Mutating a minibinder against a YodL-like protein

The starting design was an 88-residue helical minibinder set against a YodL-like protein from Bacillaceae, whose sequence here may be a single domain. All structures and binding effects below were inferred by computation, not observed.

Target: MVRLWGKKMWMAKRVYEAVIFQTPRFGETKGYRQVCRITVTAADHREALSTLYRMFNVADLMPKNCQARFMGTGDIVLIDEGRKGQTYYRLCPDGWKPVERQRVC

Starting binder: MRRRNNDEILERVFRRFERVIRSREFRRLRRRAGISEEELRKNLKRALEEELKNNYGFDKDDEEAIRMLAFDLRMRGIFLLEYIIEQE

Backbone model:
């Protein structure tokens, strides 16, 4: 028990490539467009998404070359792991939920 | 086709936010950040109004839209306060 817990706490961080999708207007359910592609260092997808959420909700932290509004419910983040796959997450009031690729278009 | 009354939606969102901004958690964070309740309220209200002026869609009913916006406003407040604290 303790060894597994300690080993889990020492998991190495990775560089994830992430893509932020937003609809043209808040509250729309289709017409998502890519507004930012960015890298984030994290131990797993959960940490990557949490980091991006905070980054895109503080003006000083927002990437200057992205045309993104503050990240909010309904927005989608792709975690792009290349050969390992692509996973799309939508932000909902109860957390990030995996969604199918077709929901982005 | 229906158009949402954005002003009415925002009023309802901010009415819900009054309970959040007065919560123990927000008071604790705000005092650590050195920001008055009024200053935080004005900042978050102005920012949300600017974002939604021309950017609110119509695919959600009013209750769902209000729940989504209230959640977004709460989280932005938390992230802003935490960021300010971290700059100490």
């Amino acid at each position: 028990m303790v060894r597994l817990w300690g080993k889990k706490m020492w998991m190495a961080k990775r560089v994830y490539e992430a893509v932020i999708f937003q609809t043209p207007r808040f509250g729309e359910t289709k017409g998502y467009r890519q507004v930012c592609r960015i890298t984030v260092t994290a131990a797993d997808h959960r940490e990557a998404l949490s980091t991006l959420y905070r980054m895109f909700n503080v003006a000083d932290l927002m990437p200057k070359n992205c045309q993104a509004r503050f990240m909010g419910t309904g927005d989608i983040v792709l975690i792009d792991e290349g050969r390992k796959g692509q996973t799309y997450y939508r932000l909902c009031p109860d957390g990030w939920k995996p969604v199918e690729r077709q929901r982005v278009c | 086709m229906r158009r949402r009354n954005n002003d009415e939606i925002l009023e309802r969102v901010f009415r819900r936010f009054e309970r959040v901004i007065r919560s123990r958690e927000f008071r604790r964070l705000r005092r650590r950040a050195g920001i008055s309740e009024e200053e935080l309220r004005k900042n978050l209200k102005r920012a949300l109004e600017e974002e939604l002026k021309n950017n609110y869609g119509f695919d959600k009913d009013d209750e769902e839209a209000i729940r989504m916006l209230a959640f977004d406003l709460r989280m932005r407040g938390i992230f802003l306060l935490e960021y300010i604290i971290e700059q100490e």

The binder's fourth helix made most of the interface. M68, F71 and D72 gathered around target T73, with D72 hydrogen-bonded to it. Further along, M75, R76, F79, E82 and Y83 met a surface that included target Y53, R54, N57, V58, D60, L61 and F70. Binder L52, L69 and the loop before this helix held target F26, while binder D59 and K60 reached target T29.

Each mutant was made from the best design so far, the incumbent, and compared with it. Mutated positions are always the binder's, and target residues are labelled as such.

Mutant 1. R28->E with F71->H was predicted to be neutral, and neither was kept. Position 28, in the second helix, had no lasting target contact with either charge. In the fourth helix, H71 lay against target T73 and P93 as phenylalanine had, suggesting that another flat ring could fill this spot.

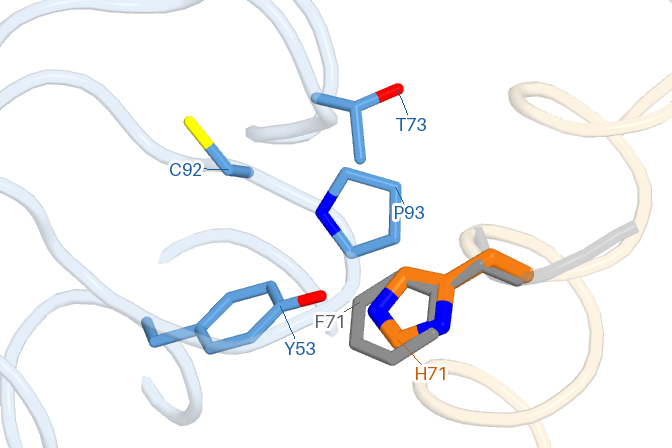
F71->H beside target T73 and P93, with the old side chain gray, the new one orange and target residues blue. Throughout, dashed lines are the polar contacts of just the one model drawn; the text goes by what most predictions agree on, which may be fewer bonds.

Mutant 2. F71->I with D72->G ranked far lower. No reliable binding arrangement emerged. The pair removed both the ring against target T73 and P93 and the side chain hydrogen-bonded to target T73, and glycine may also have weakened the helix. These effects could not be separated.

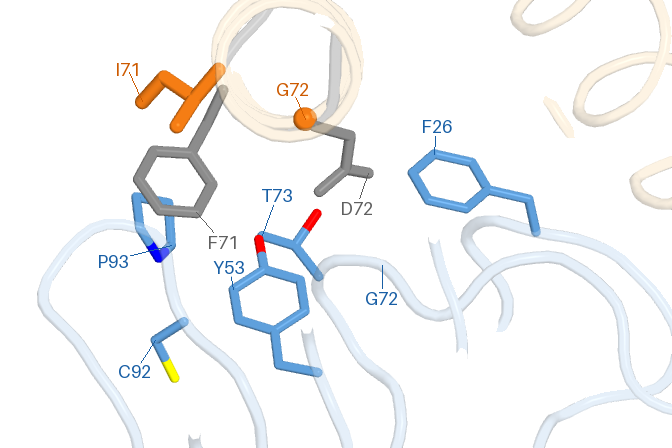
F71->I and D72->G, laid onto the earlier pose, near target G72, T73 and P93.

Mutant 3. K60->E with Q87->E left the ranking about level, and the incumbent stayed. Loop residue K60 had rested against target T29, a contact that glutamate gave up, apparently at little cost. Position 87, near the C-terminus, engaged the target in neither form.

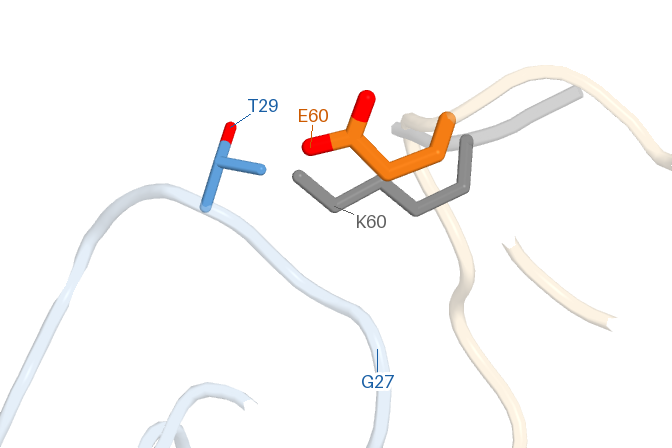
K60->E near target G27 and T29.

Mutant 4. G57->D with D72->N was favored by the calculation and became the incumbent. In the loop, D57 traded glycine's backbone hydrogen bond to target F26 for packing and a salt bridge with target R25. N72 kept the hydrogen bonds to target T73 and the contact with target G72, without aspartate's charge. Binder M68 gained target P93, while D59 and R76 lost their hydrogen bonds to target T29 and N57, respectively. The new charge pair or the neutral amide could have helped, but neither was tested alone.

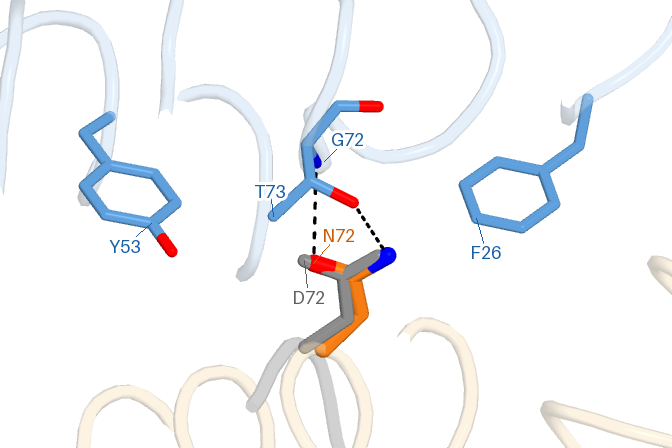
D72->N near target G72 and T73.

Mutant 5. Y56->E was predicted to be beneficial and was carried forward with the previous pair. The loop tyrosine had lain against target F26 and R69, whereas glutamate made no persistent contact. Its neighbor N55 gained contact with target R25 and a hydrogen bond to the backbone of target F26, and binder M68 lost contact with that phenylalanine. The benefit therefore seemed indirect, perhaps from the loop settling differently without the bulky ring.

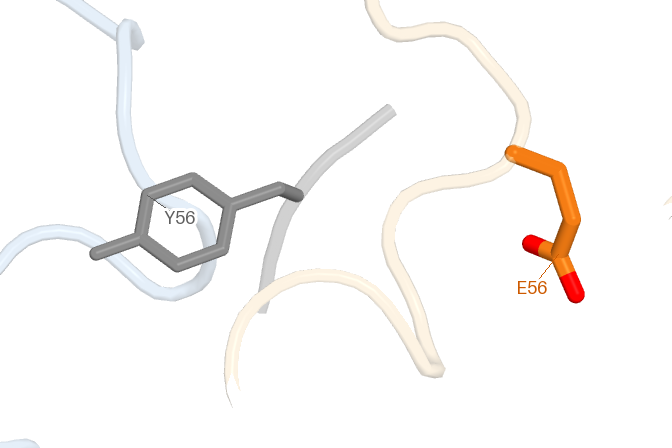
Y56->E, with the old binder laid onto the new pose and no target residue close enough to draw.

Mutant 6. F79->K was strongly disfavored. Phenylalanine had sat against target Y53, R54 and N57, and with lysine the complex could not be modelled with confidence. The mutation put a flexible cation beside a target arginine, in a spot that probably needed a broad nonpolar face.

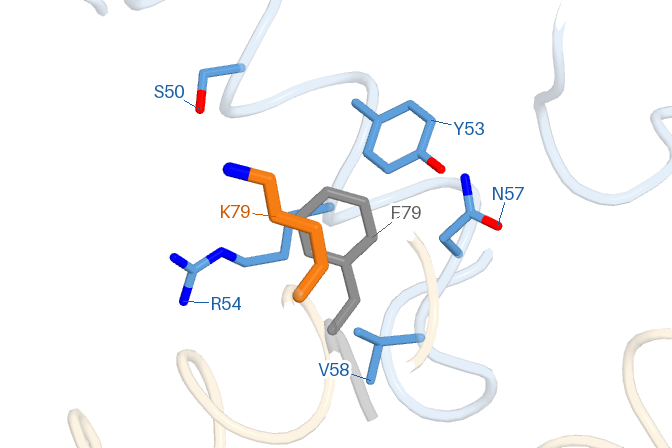
F79->K near target Y53, R54 and N57.

Mutant 7. F58->H gave a much poorer predicted binder. Histidine kept this loop position's contact with target F26 and even added a hydrogen bond to its backbone, so the listed contacts did not explain the drop. A polar ring may have been costly to bury there.

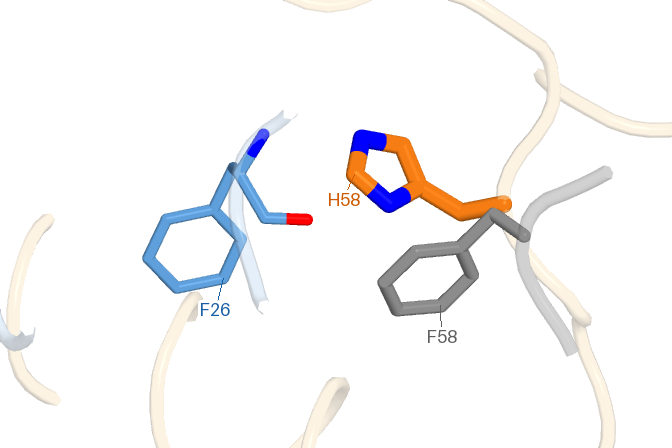
F58->H beside target F26.

Mutant 8. N55->V with F71->D was predicted to be highly deleterious. The binder had no dependable placement. Valine lacked the amide of N55, which had been hydrogen-bonded to the backbone of target F26, and aspartate put a charge where a ring had covered target T73 and P93. Either could have been responsible.

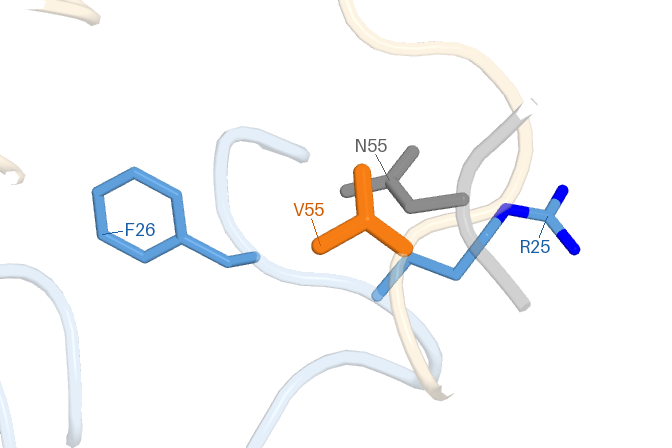
N55->V, laid onto the earlier pose, near target R25 and F26.

Mutant 9. R76->S with L80->P fell far below the incumbent. No convincing complex was found. R76 had lain against target F70, probably beyond the reach of serine, while L80 had only grazed target V58. Proline may also have distorted the main binding helix, so the result said little about R76 alone.

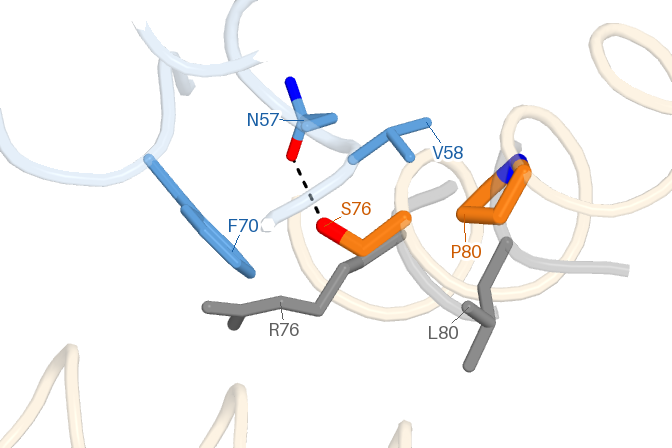
R76->S and L80->P near target N57, V58 and F70.

Mutant 10. The calculation disfavored N55->D with L80->V. D55 stayed against target R25 but lost the hydrogen bond to the backbone of target F26, plausibly because aspartate's side chain cannot donate one. V80 remained marginal, brushing target N57 and V58, though valine's weaker helix preference could also have contributed.

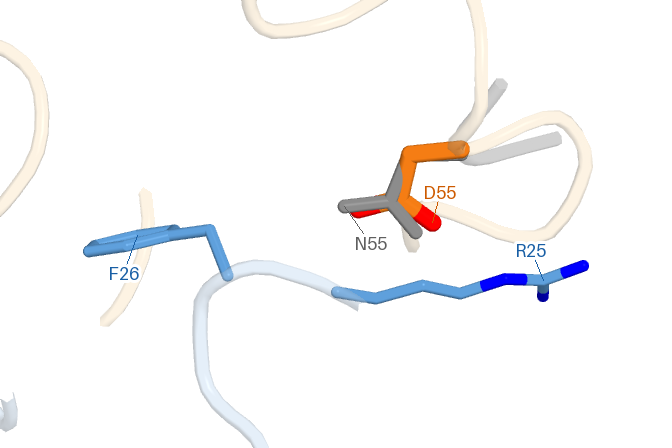
N55->D near target R25 and F26.

Mutant 11. F79->V with E86->D ranked lower. Valine still met target Y53 and R54 but no longer reached target N57. Near the helix end, D86 formed a salt bridge with target R54, which E86 had only skimmed. As with lysine at 79, losing the ring was a likely cost, although the second mutation left this uncertain.

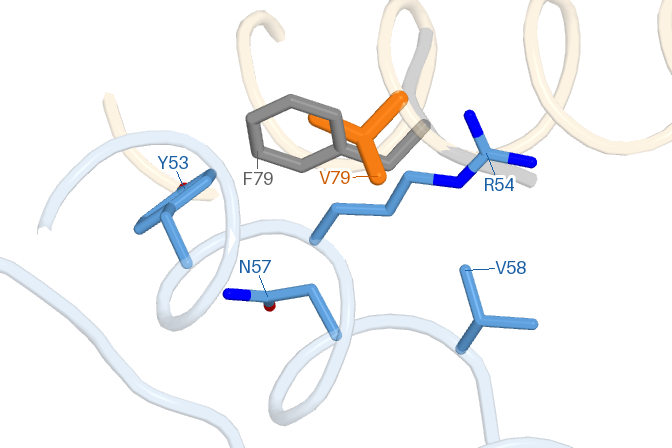
F79->V near target Y53, R54 and N57.

Mutant 12. F58->Y with N72->S was heavily disfavored. The calculation gave no trustworthy arrangement. Tyrosine added a hydroxyl to the ring that had met target F26, and serine may have been too short to reproduce the hydrogen bonds from N72 to target T73. Neither effect was isolated.

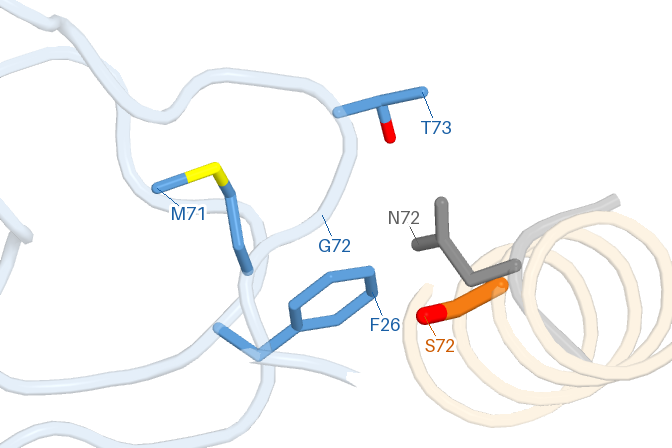
N72->S near target G72 and T73.

Mutant 13. F71->Y was predicted to be deleterious. Tyrosine preserved the contacts with target T73 and P93 and added a hydrogen bond to the backbone of target P93, so no lost contact accounted for the result. Since the smaller histidine had been tolerated in mutant 1, the hydroxyl may have made the ring too long for the site.

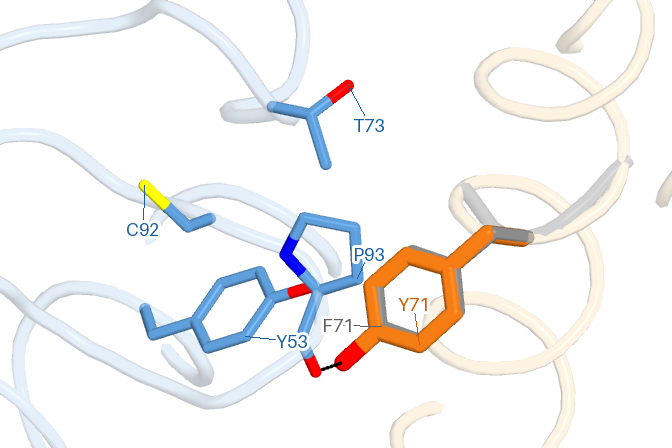
F71->Y near target T73 and P93.

Mutant 14. F58->L with E86->R was about neutral in the calculation and was not adopted. Leucine made only slight contact with target F26, but binder M68 regained its contact there, perhaps compensating. R86 brought a like charge close to target R54 without an evident net penalty. Set beside histidine and tyrosine, leucine suggested that being nonpolar mattered more at 58 than being aromatic.

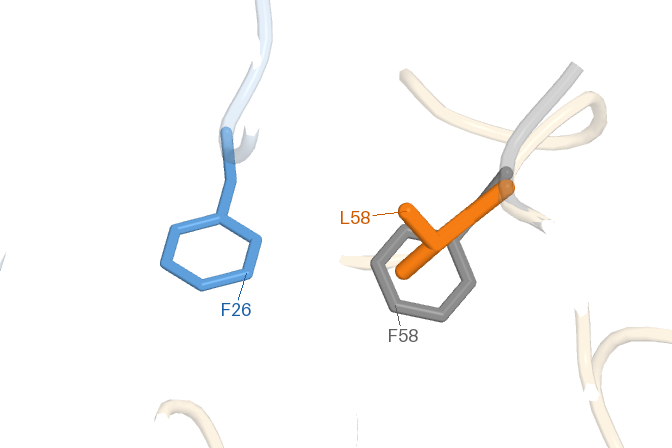
F58->L beside target F26.

Mutant 15. A65->V with L69->I ranked much lower. Both lay early in the fourth helix, where V65 met target F26 more fully than alanine had and I69 kept leucine's contact with it. Binder M68 gained target F26 but lost target P93, and binder D57 touched target R25. The contacts offered no clear cause, though both new residues were beta-branched and may have strained the helix.

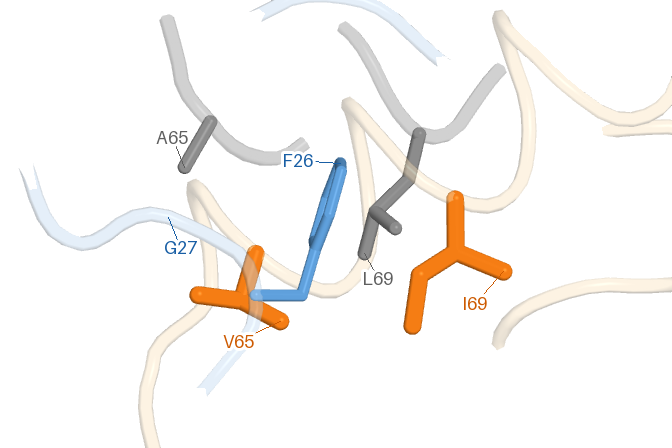
L69->I and A65->V near target F26 and G27.

Mutant 16. Y83->Q made a far poorer predicted binder. Tyrosine had covered target V58, D60 and L61 and hydrogen-bonded to the aspartate. Glutamine only brushed target V58 and D60, losing both that bond and target L61. A new backbone hydrogen bond from binder M68 to target T73 did not make up for it. The site seemed to need a large side chain with a polar tip.

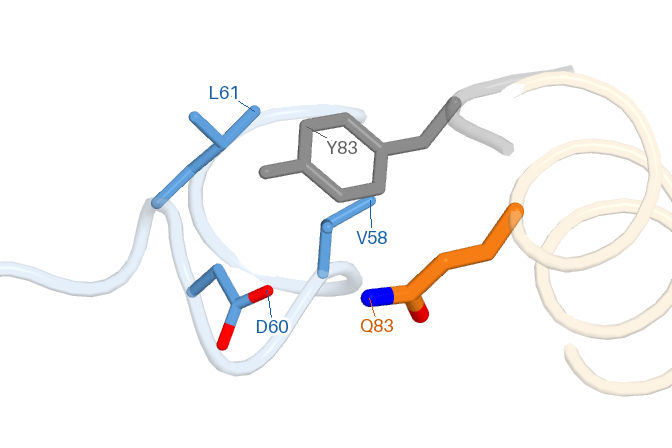
Y83->Q near target V58, D60 and L61.

Mutant 17. E82->R was predicted to be strongly deleterious. The binder could not be placed reliably. E82 had formed a salt bridge with target R54 in the starting design but had no stable contact in the incumbent, so contact loss was no explanation. Repulsion from target R54 was possible, although the arginine at 86, further along the helix, had been tolerated.

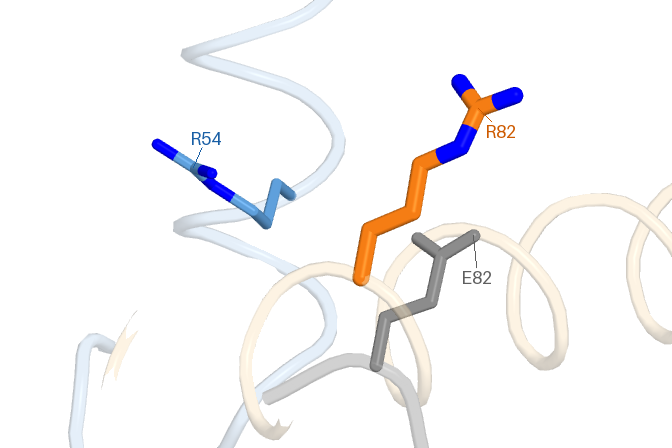
E82->R near target R54.

Mutant 18. N54->E with F58->N was disfavored. Loop position 54 stayed peripheral, going from a light touch on target R25 to light touches on target P24, R25 and R69. N58 lost hold of target F26, although binder M68 regained it. This fitted a nonpolar preference at 58 without isolating it.

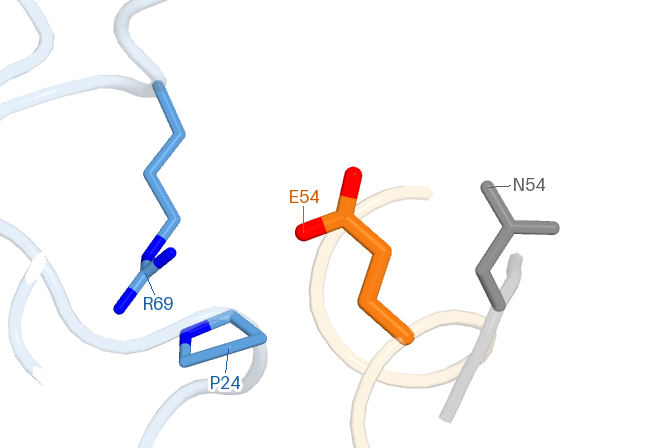
N54->E near target P24 and R69.

Mutant 19. A65->L with Y83->R was a poorer predicted binder. L65, like alanine, hardly reached target F26. R83 kept target V58 and L61 and formed a salt bridge with target D60, but sat close to the like charge of target R54. Binder F58 gained target G27, while M68 gained target F26 and a backbone hydrogen bond to target T73 but lost target P93. Arginine's reach may explain why this mutant fell less far than the one with Q83.

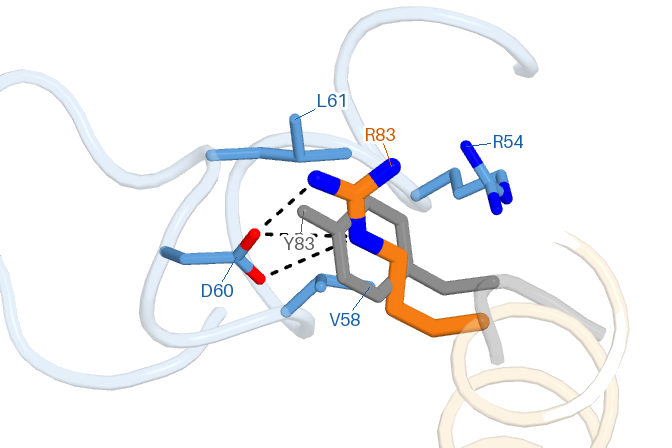
Y83->R near target R54, V58, D60 and L61.

The best design overall was mutant 5, carrying Y56->E, G57->D and D72->N. It ranked higher than the start, and its interface was predicted with confidence.

Final binder: MRRRNNDEILERVFRRFERVIRSREFRRLRRRAGISEEELRKNLKRALEEELKNNEDFDKDDEEAIRMLAFNLRMRGIFLLEYIIEQE

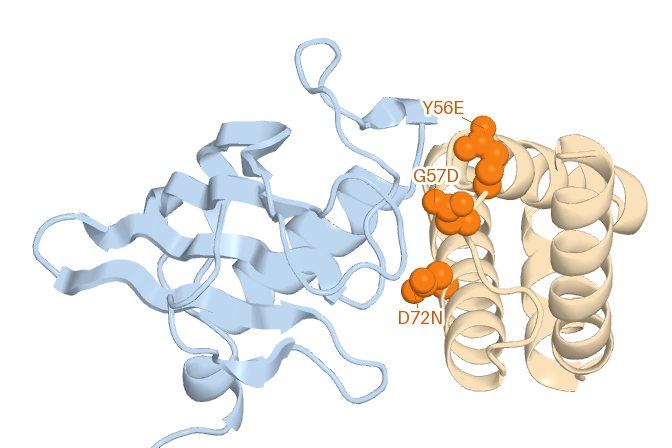
The final complex, with the target pale blue, the binder pale orange and the side chains that differ from the start as orange spheres.

Against this target, the predictions favored a helix presenting rings at well-defined sites: F71 against target T73 and P93, F79 against target Y53, R54 and N57, and Y83 across target V58 and L61 with a hydrogen bond to target D60. Histidine appeared acceptable at 71. N72 supplied hydrogen bonds to target T73, while M68, M75 and R76 covered target P93, Y53 and F70, respectively. Around target F26, the predictions favored nonpolar residues at 58 and 69 and an asparagine at 55 bonded to the target backbone. They also preferred glutamate to tyrosine at 56. D57 came with an improvement, but its salt bridge to target R25 was not a steady feature of the final interface.

The clearest things to avoid, according to the predictions, were positive charge at 79 or 82, histidine at 58, tyrosine at 71 and glutamine at 83. Paired mutations also cautioned against other polar residues at 58 and against glycine, proline or beta-branched residues in the binding helix. An added hydrogen bond or salt bridge did not reliably improve predicted binding when it came at the expense of a well-fitted ring.